The target is the cytotoxic translational repressor of a bacterial toxin-antitoxin stability system.

Target sequence: MWHLNKVTASFTAHLPRAAQNNFDTFQNAIHNLGIHPRDAAQMLGSADYKRLGTSDQYQIRLSGSERATFLVDTATRTVTILQVGGHT

Starting nanobody, numbered sequentially along the chain: QVQLQESGGGLVQAGGSLRLSCAASGSISSIQFMDWDRQAPGKQRELVATISNGGNILYADSVKGRFTISRDNAKNTVYLQMNSLKPEDTAVYYCNALVRIGYGEYYKYWGQGTQVTVSS

All structures and outcomes here are computed predictions that have not been tested by experiment.

The first step makes two replacements in the binder, Q32->E in CDR1 and Y103->R in CDR3. Q32 hydrogen-bonds to target T25 and N28 and rests against N28, while Y103 only grazes target Q20. Applied to the starting design, our first baseline, the pair is predicted to be detrimental to binding. E32 keeps only the bond to N28, R103 finds no steady partner, and binder Y106 loses its bond to target D24. Glutamate lacks the donor group of glutamine, which may contribute.

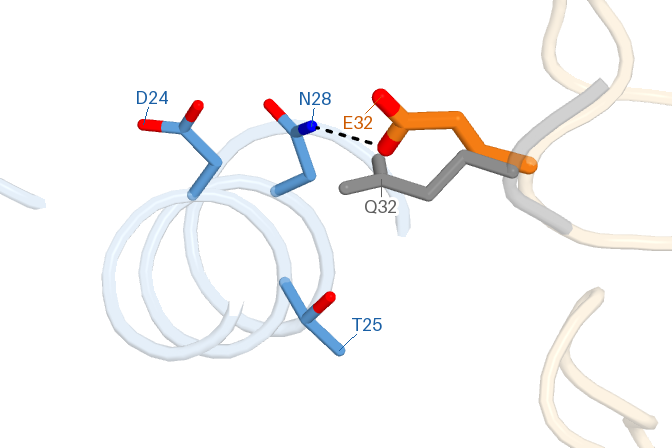
Q32->E beside target D24, T25 and N28, with the old side chain in gray, the new one in orange and target residues in blue. The close-ups each come from a single predicted structure, whose polar contacts are dashed; the text follows the consensus of the predictions, so the two can differ.

Next comes N56->Y in CDR2, where the asparagine lies against target M43 and hydrogen-bonds to its backbone. The replacement renders the binder neither more nor less potent in the prediction, and the baseline stands. The tyrosine gives up the bond but spreads over target M43, L44 and G45, so broader packing seems to offset the lost polar contact.

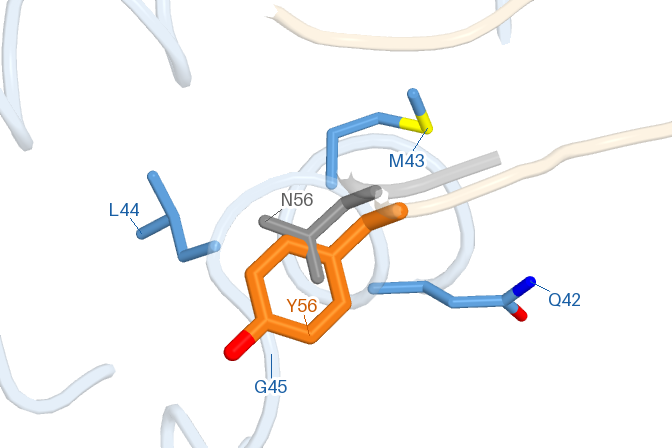
N56->Y with target Q42, M43, L44 and G45.

Q32->K is then paired with G104->N in CDR3. The glutamine bonds to target T25 and N28, and the glycine has no steady contact. Together they probably impair binding severely. The binder shifts on the target: K32 has no lasting partner, N104 bonds to target K6, and binder L58 reaches target M43. The new contacts apparently cannot make up for the old arrangement, though either replacement could have caused the move.

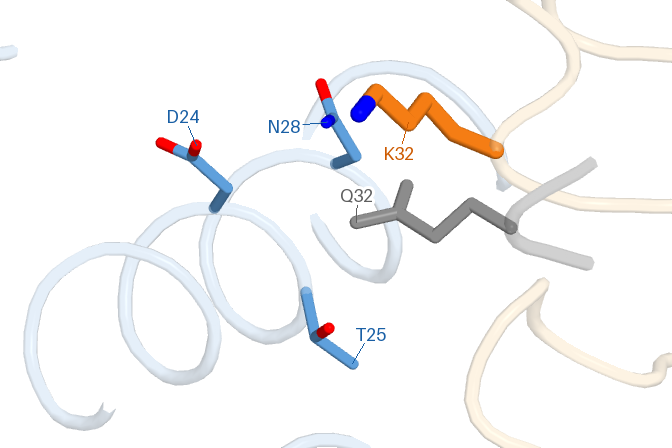
Q32->K with target D24, T25 and N28.

The following step combines S30->G in CDR1 with S52->N in CDR2. S30 makes no steady contact, and S52 just brushes target M43. Relative to the baseline, the pair makes the predicted interaction stronger, and both replacements are carried forward. N52 lies against M43 and hydrogen-bonds to its backbone, while G30 stays out of contact. Binder Q32 and F33 no longer pack against target N28. The longer reach of asparagine is a plausible source of the gain, but an effect of glycine on loop shape cannot be excluded.

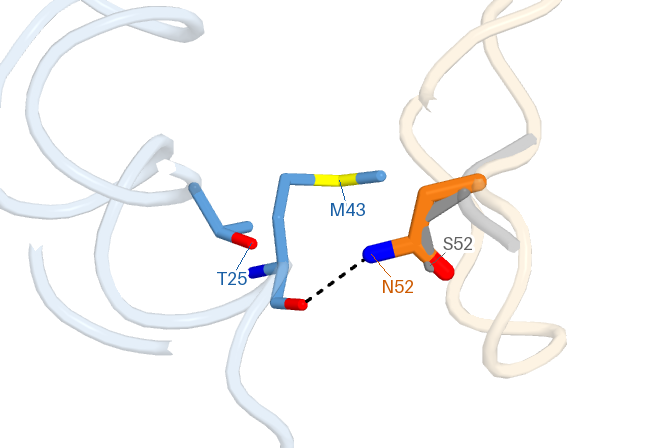
S52->N with target T25 and M43.

N52->V now exchanges that asparagine, with its packing and backbone bond at target M43, for a branched hydrocarbon. Compared with the baseline, the variant's modelled binding is judged far worse. Valine still touches M43 but cannot make the bond. Binder F33 slides from target T25 to N28, and binder L47 takes over from binder D35 against target L33. Since this replacement comes alone, it suggests that the amide helps hold the surrounding interface in register.

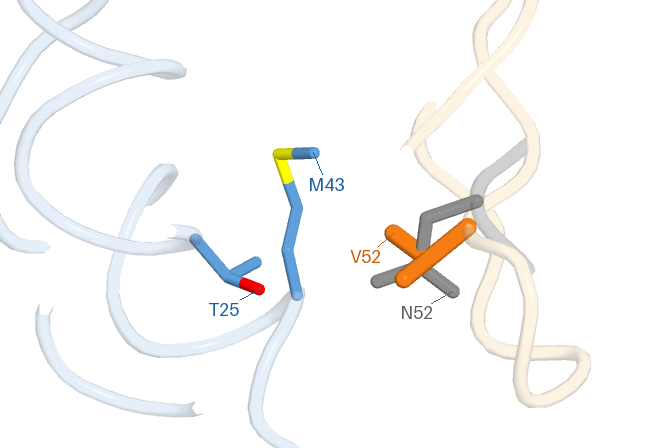
N52->V with target T25 and M43.

T50->M and L58->Q alter CDR2 together. T50 sits against target L33 and M43, and L58 against target I35 and D39. In this binder, the combination is predicted to reduce binding sharply. The variant has no reliable placement on the target, so no new contacts can be described. Methionine may crowd a space suited to threonine, or glutamine may be too polar beside I35.

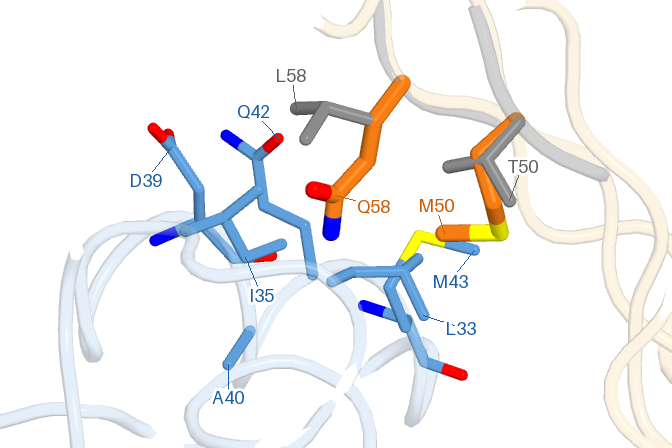
T50->M and L58->Q, overlaid on the baseline pose, with target L33, I35, D39 and M43.

L58->Y revisits the leucine that meets target I35 and D39. Applied alone, it is predicted to be beneficial for binding, and it joins the baseline. The tyrosine keeps both partners, and binder framework residue L47 now also rests on target I35. A broad ring with a polar tip plausibly suits a spot where a hydrophobic side chain adjoins an acidic one.

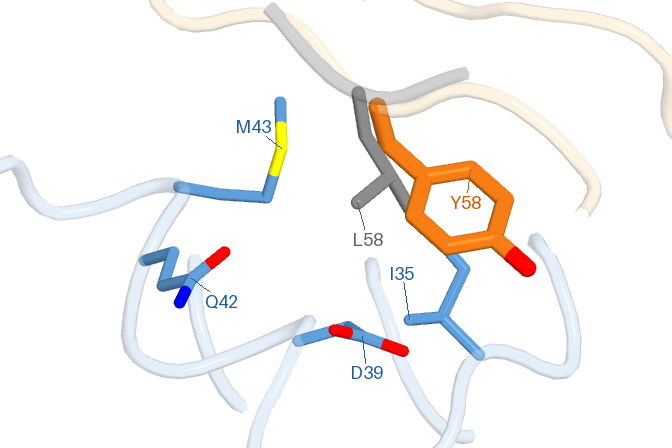
L58->Y with target I35, D39, Q42 and M43.

The next step takes F33->N in CDR1 together with Y58->R. F33 covers target T25, A29, L33 and M43, and Y58 covers target I35 and D39. The pair renders the binder much less potent in the prediction, with no dependable bound position. Arginine might in principle pair with D39, but two rings have been removed from a largely hydrophobic surface. That loss is the likely cause, although the share of each is unknown.

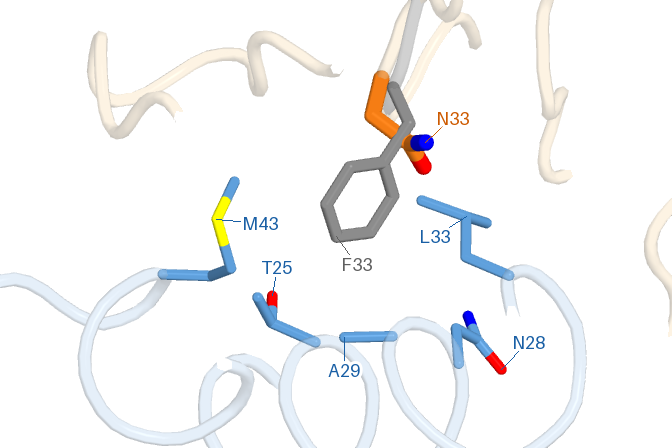
F33->N, overlaid on the baseline pose, with target T25, N28, A29, L33 and M43.

D35->E in CDR1 is tried with Y103->N. Binder D35 leans on target L33, and Y103 has only glancing contact with target Q20. The pair probably impairs binding. E35 hardly reaches L33, and N103 has no steady partner. A longer acidic side chain may fit poorly beside the leucine, but such small contact changes do not settle the cause.

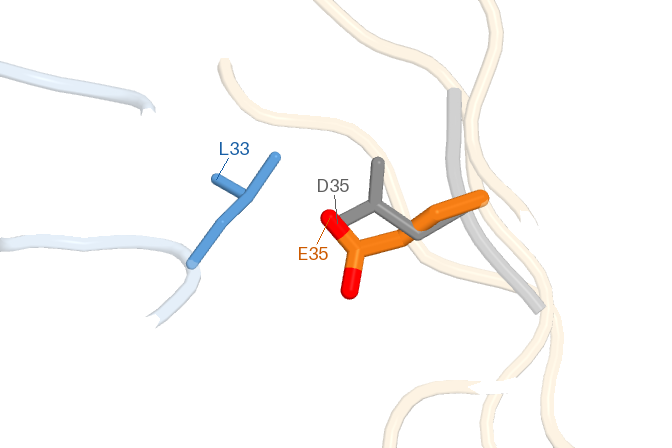
D35->E with target L33.

T50->D changes only the threonine lying against target L33 and M43. Relative to the baseline, it makes the predicted interaction far weaker, and no trustworthy pose emerges. Aspartate is close to threonine in size, so charge is the likelier problem. A carboxylate pressed between leucine and methionine would give up its water without gaining a polar partner.

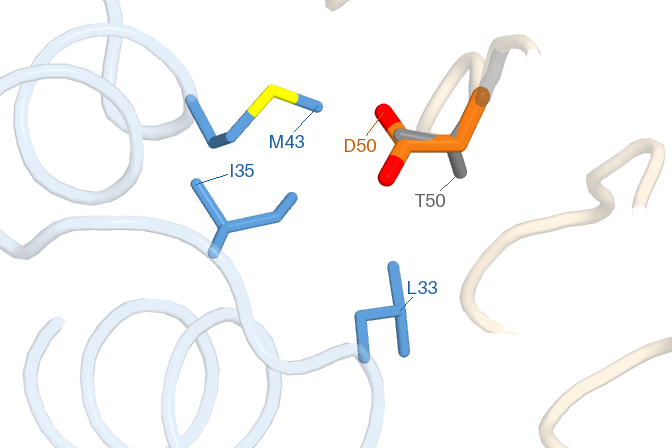
T50->D, overlaid on the baseline pose, with target L33, I35 and M43.

In CDR3, L98->Q is combined with Y106->K. L98 rests on target N28 and N32, while Y106 lies across target D24 and N28 and bonds to D24. The variant's computed binding is judged far worse than that of the baseline. Q98 moves to target L33, K106 retains only N28, and binder K108 loses its bond to the backbone of target N32. Binder R100 gains packing and a salt bridge with D24, but this appears a poor exchange for the original fit of the loop against the helix.

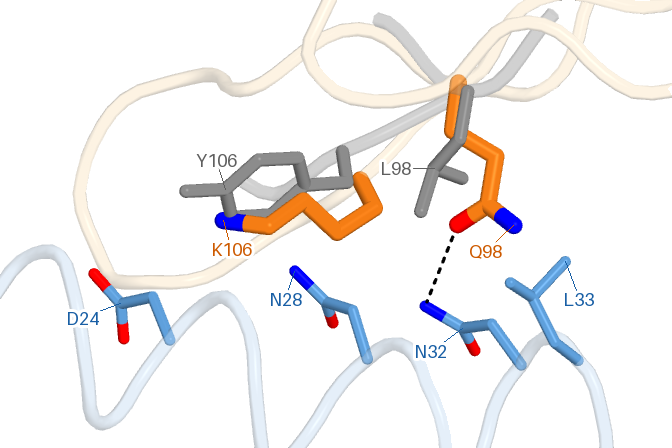
L98->Q and Y106->K with target D24, N28, N32 and L33.

Y106->W puts a larger ring in place of the tyrosine that covers target D24 and N28 and bonds to D24. In this binder, it is not expected to alter binding appreciably, and tyrosine is retained. Tryptophan packs against the same residues without the hydrogen bond. The bond therefore seems dispensable when a large aromatic face covers this patch.

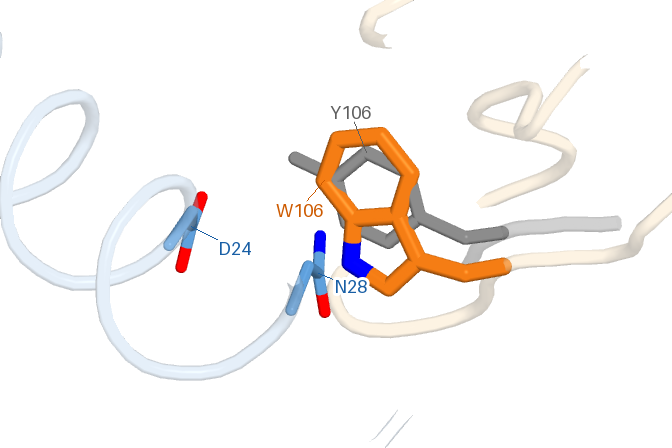
Y106->W with target D24 and N28.

D35->T is next, together with a return to N56->Y. Binder D35 touches target L33, and N56 lies on target M43 and bonds to its backbone. Applied to this binder, the pair is predicted to be beneficial, and both enter the baseline. T35 only skims L33, Y56 extends over target M43, L44 and G45, and binder Y58 adds contact with M43. Removing a charge near L33 may help. However, N56->Y was neutral before N52 and Y58 were present and may act differently beside them, so neither replacement can take sole credit.

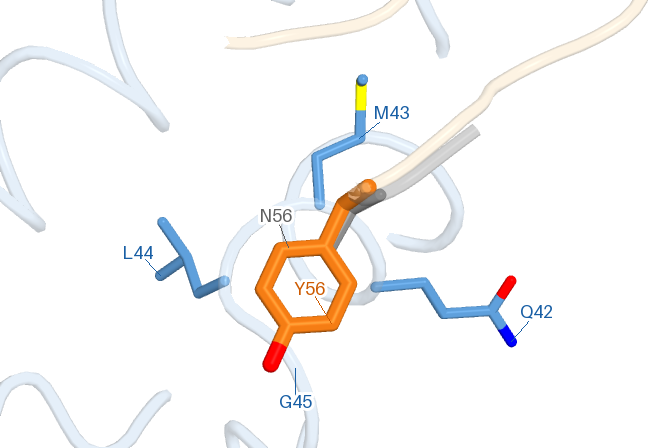
N56->Y with target Q42, M43, L44 and G45.

F33->V and N52->V are then made together. F33 spans target T25, A29, L33 and M43, and N52 holds both the side chain and backbone of M43. They render the binder far less potent in the prediction, leaving its placement uncertain. Valine at 52 was already damaging alone, so the result says little about position 33, although a shorter side chain would be unlikely to span the same surface.

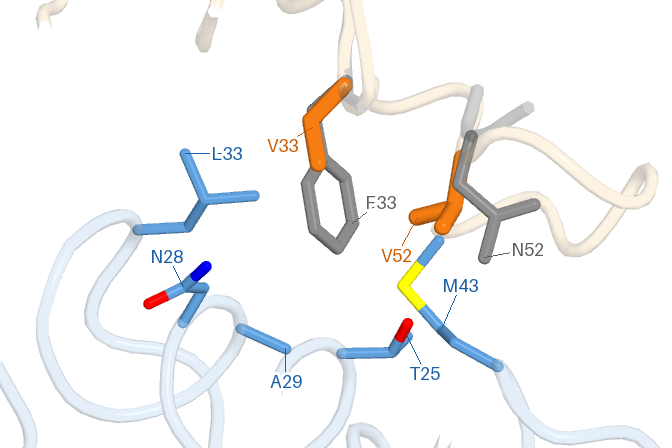
F33->V and N52->V, overlaid on the baseline pose, with target T25, N28, A29, L33 and M43.

Another step pairs Q32->S with N52->W. Q32 bonds to target T25 and N28, and N52 to the backbone of target M43. The combination probably impairs binding greatly, and the model finds no convincing way to seat the variant. Serine may be too short to reach the partners of glutamine, and tryptophan too bulky for the place of asparagine. Either could account for the result.

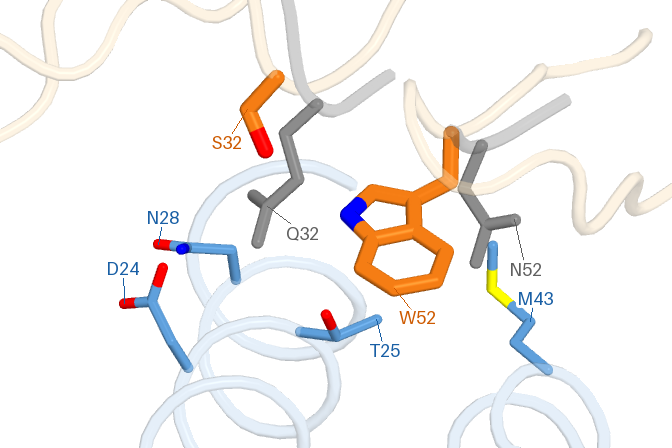
Q32->S and N52->W with target D24, T25, N28 and M43.

I57->M in CDR2 is combined with Y106->H. I57 makes only faint contact with target M43, while Y106 covers target D24 and N28 and bonds to D24. Relative to the baseline, the pair makes the predicted interaction weaker. M57 remains marginal, and H106 bonds to both D24 and N28 but packs only against N28. Binder Q32 gains a hydrogen bond to D24, and binder R100 a salt bridge. The added polar contacts may not repay the smaller ring, though an effect of methionine remains possible.

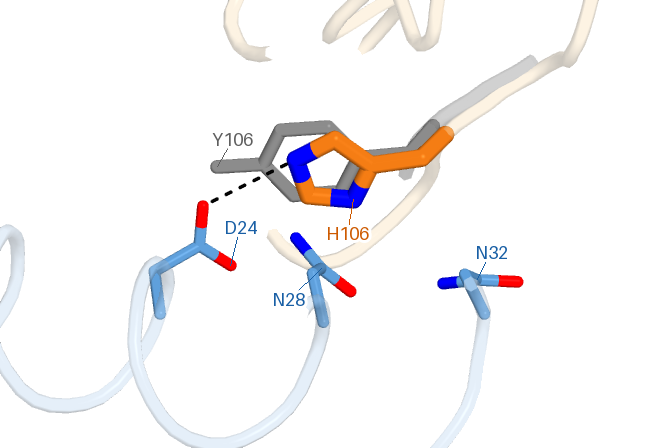
Y106->H with target D24, N28 and N32.

The best design carries S30->G, D35->T, S52->N, N56->Y and L58->Y. Its predicted binding is far better than that of the starting nanobody, and its interface is modelled with confidence.

Final sequence: QVQLQESGGGLVQAGGSLRLSCAASGSISGIQFMTWDRQAPGKQRELVATINNGGYIYYADSVKGRFTISRDNAKNTVYLQMNSLKPEDTAVYYCNALVRIGYGEYYKYWGQGTQVTVSS

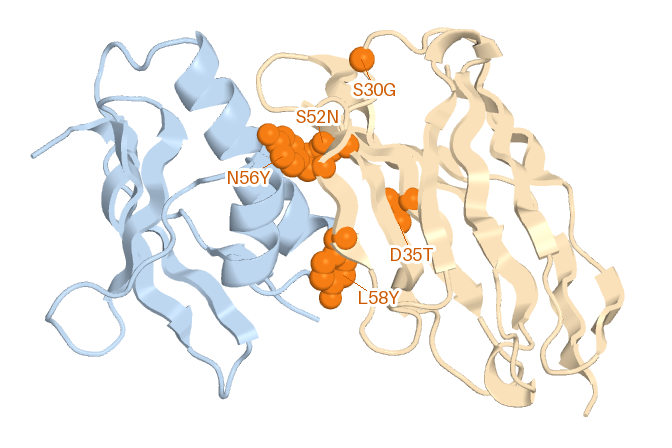
The whole final complex, with the target in pale blue, the binder in pale orange and side chains that differ from the start as orange spheres.

The predictions favor a binder that covers the hydrophobic patch around target L33, I35 and M43. Binder F33 and a small, uncharged T50 meet L33 and M43, while binder Y58 and L47 cover I35. At the edge, binder position 52 favors asparagine, which bonds to the backbone of target M43. Position 56 accepts a tyrosine lying along target M43 to G45, and position 35 a threonine, although these two help only as a tested pair.

Along the target helix from D24 to N32, the favored arrangement keeps binder Q32 bonded to T25 and N28, binder L98 against N28 and N32, and binder K108 at the backbone of N32. Binder position 106 accepts either tyrosine or tryptophan over target D24 and N28.

The clearest things to avoid are aspartate at binder position 50 and valine at 52, each predicted to be very damaging alone. Paired replacements also caution against changing Q32, shrinking F33, or putting glutamine or charged residues at 58, 98 or 106 where these were tried. New salt bridges to target D24 do not rescue predicted binding when the original packing is lost.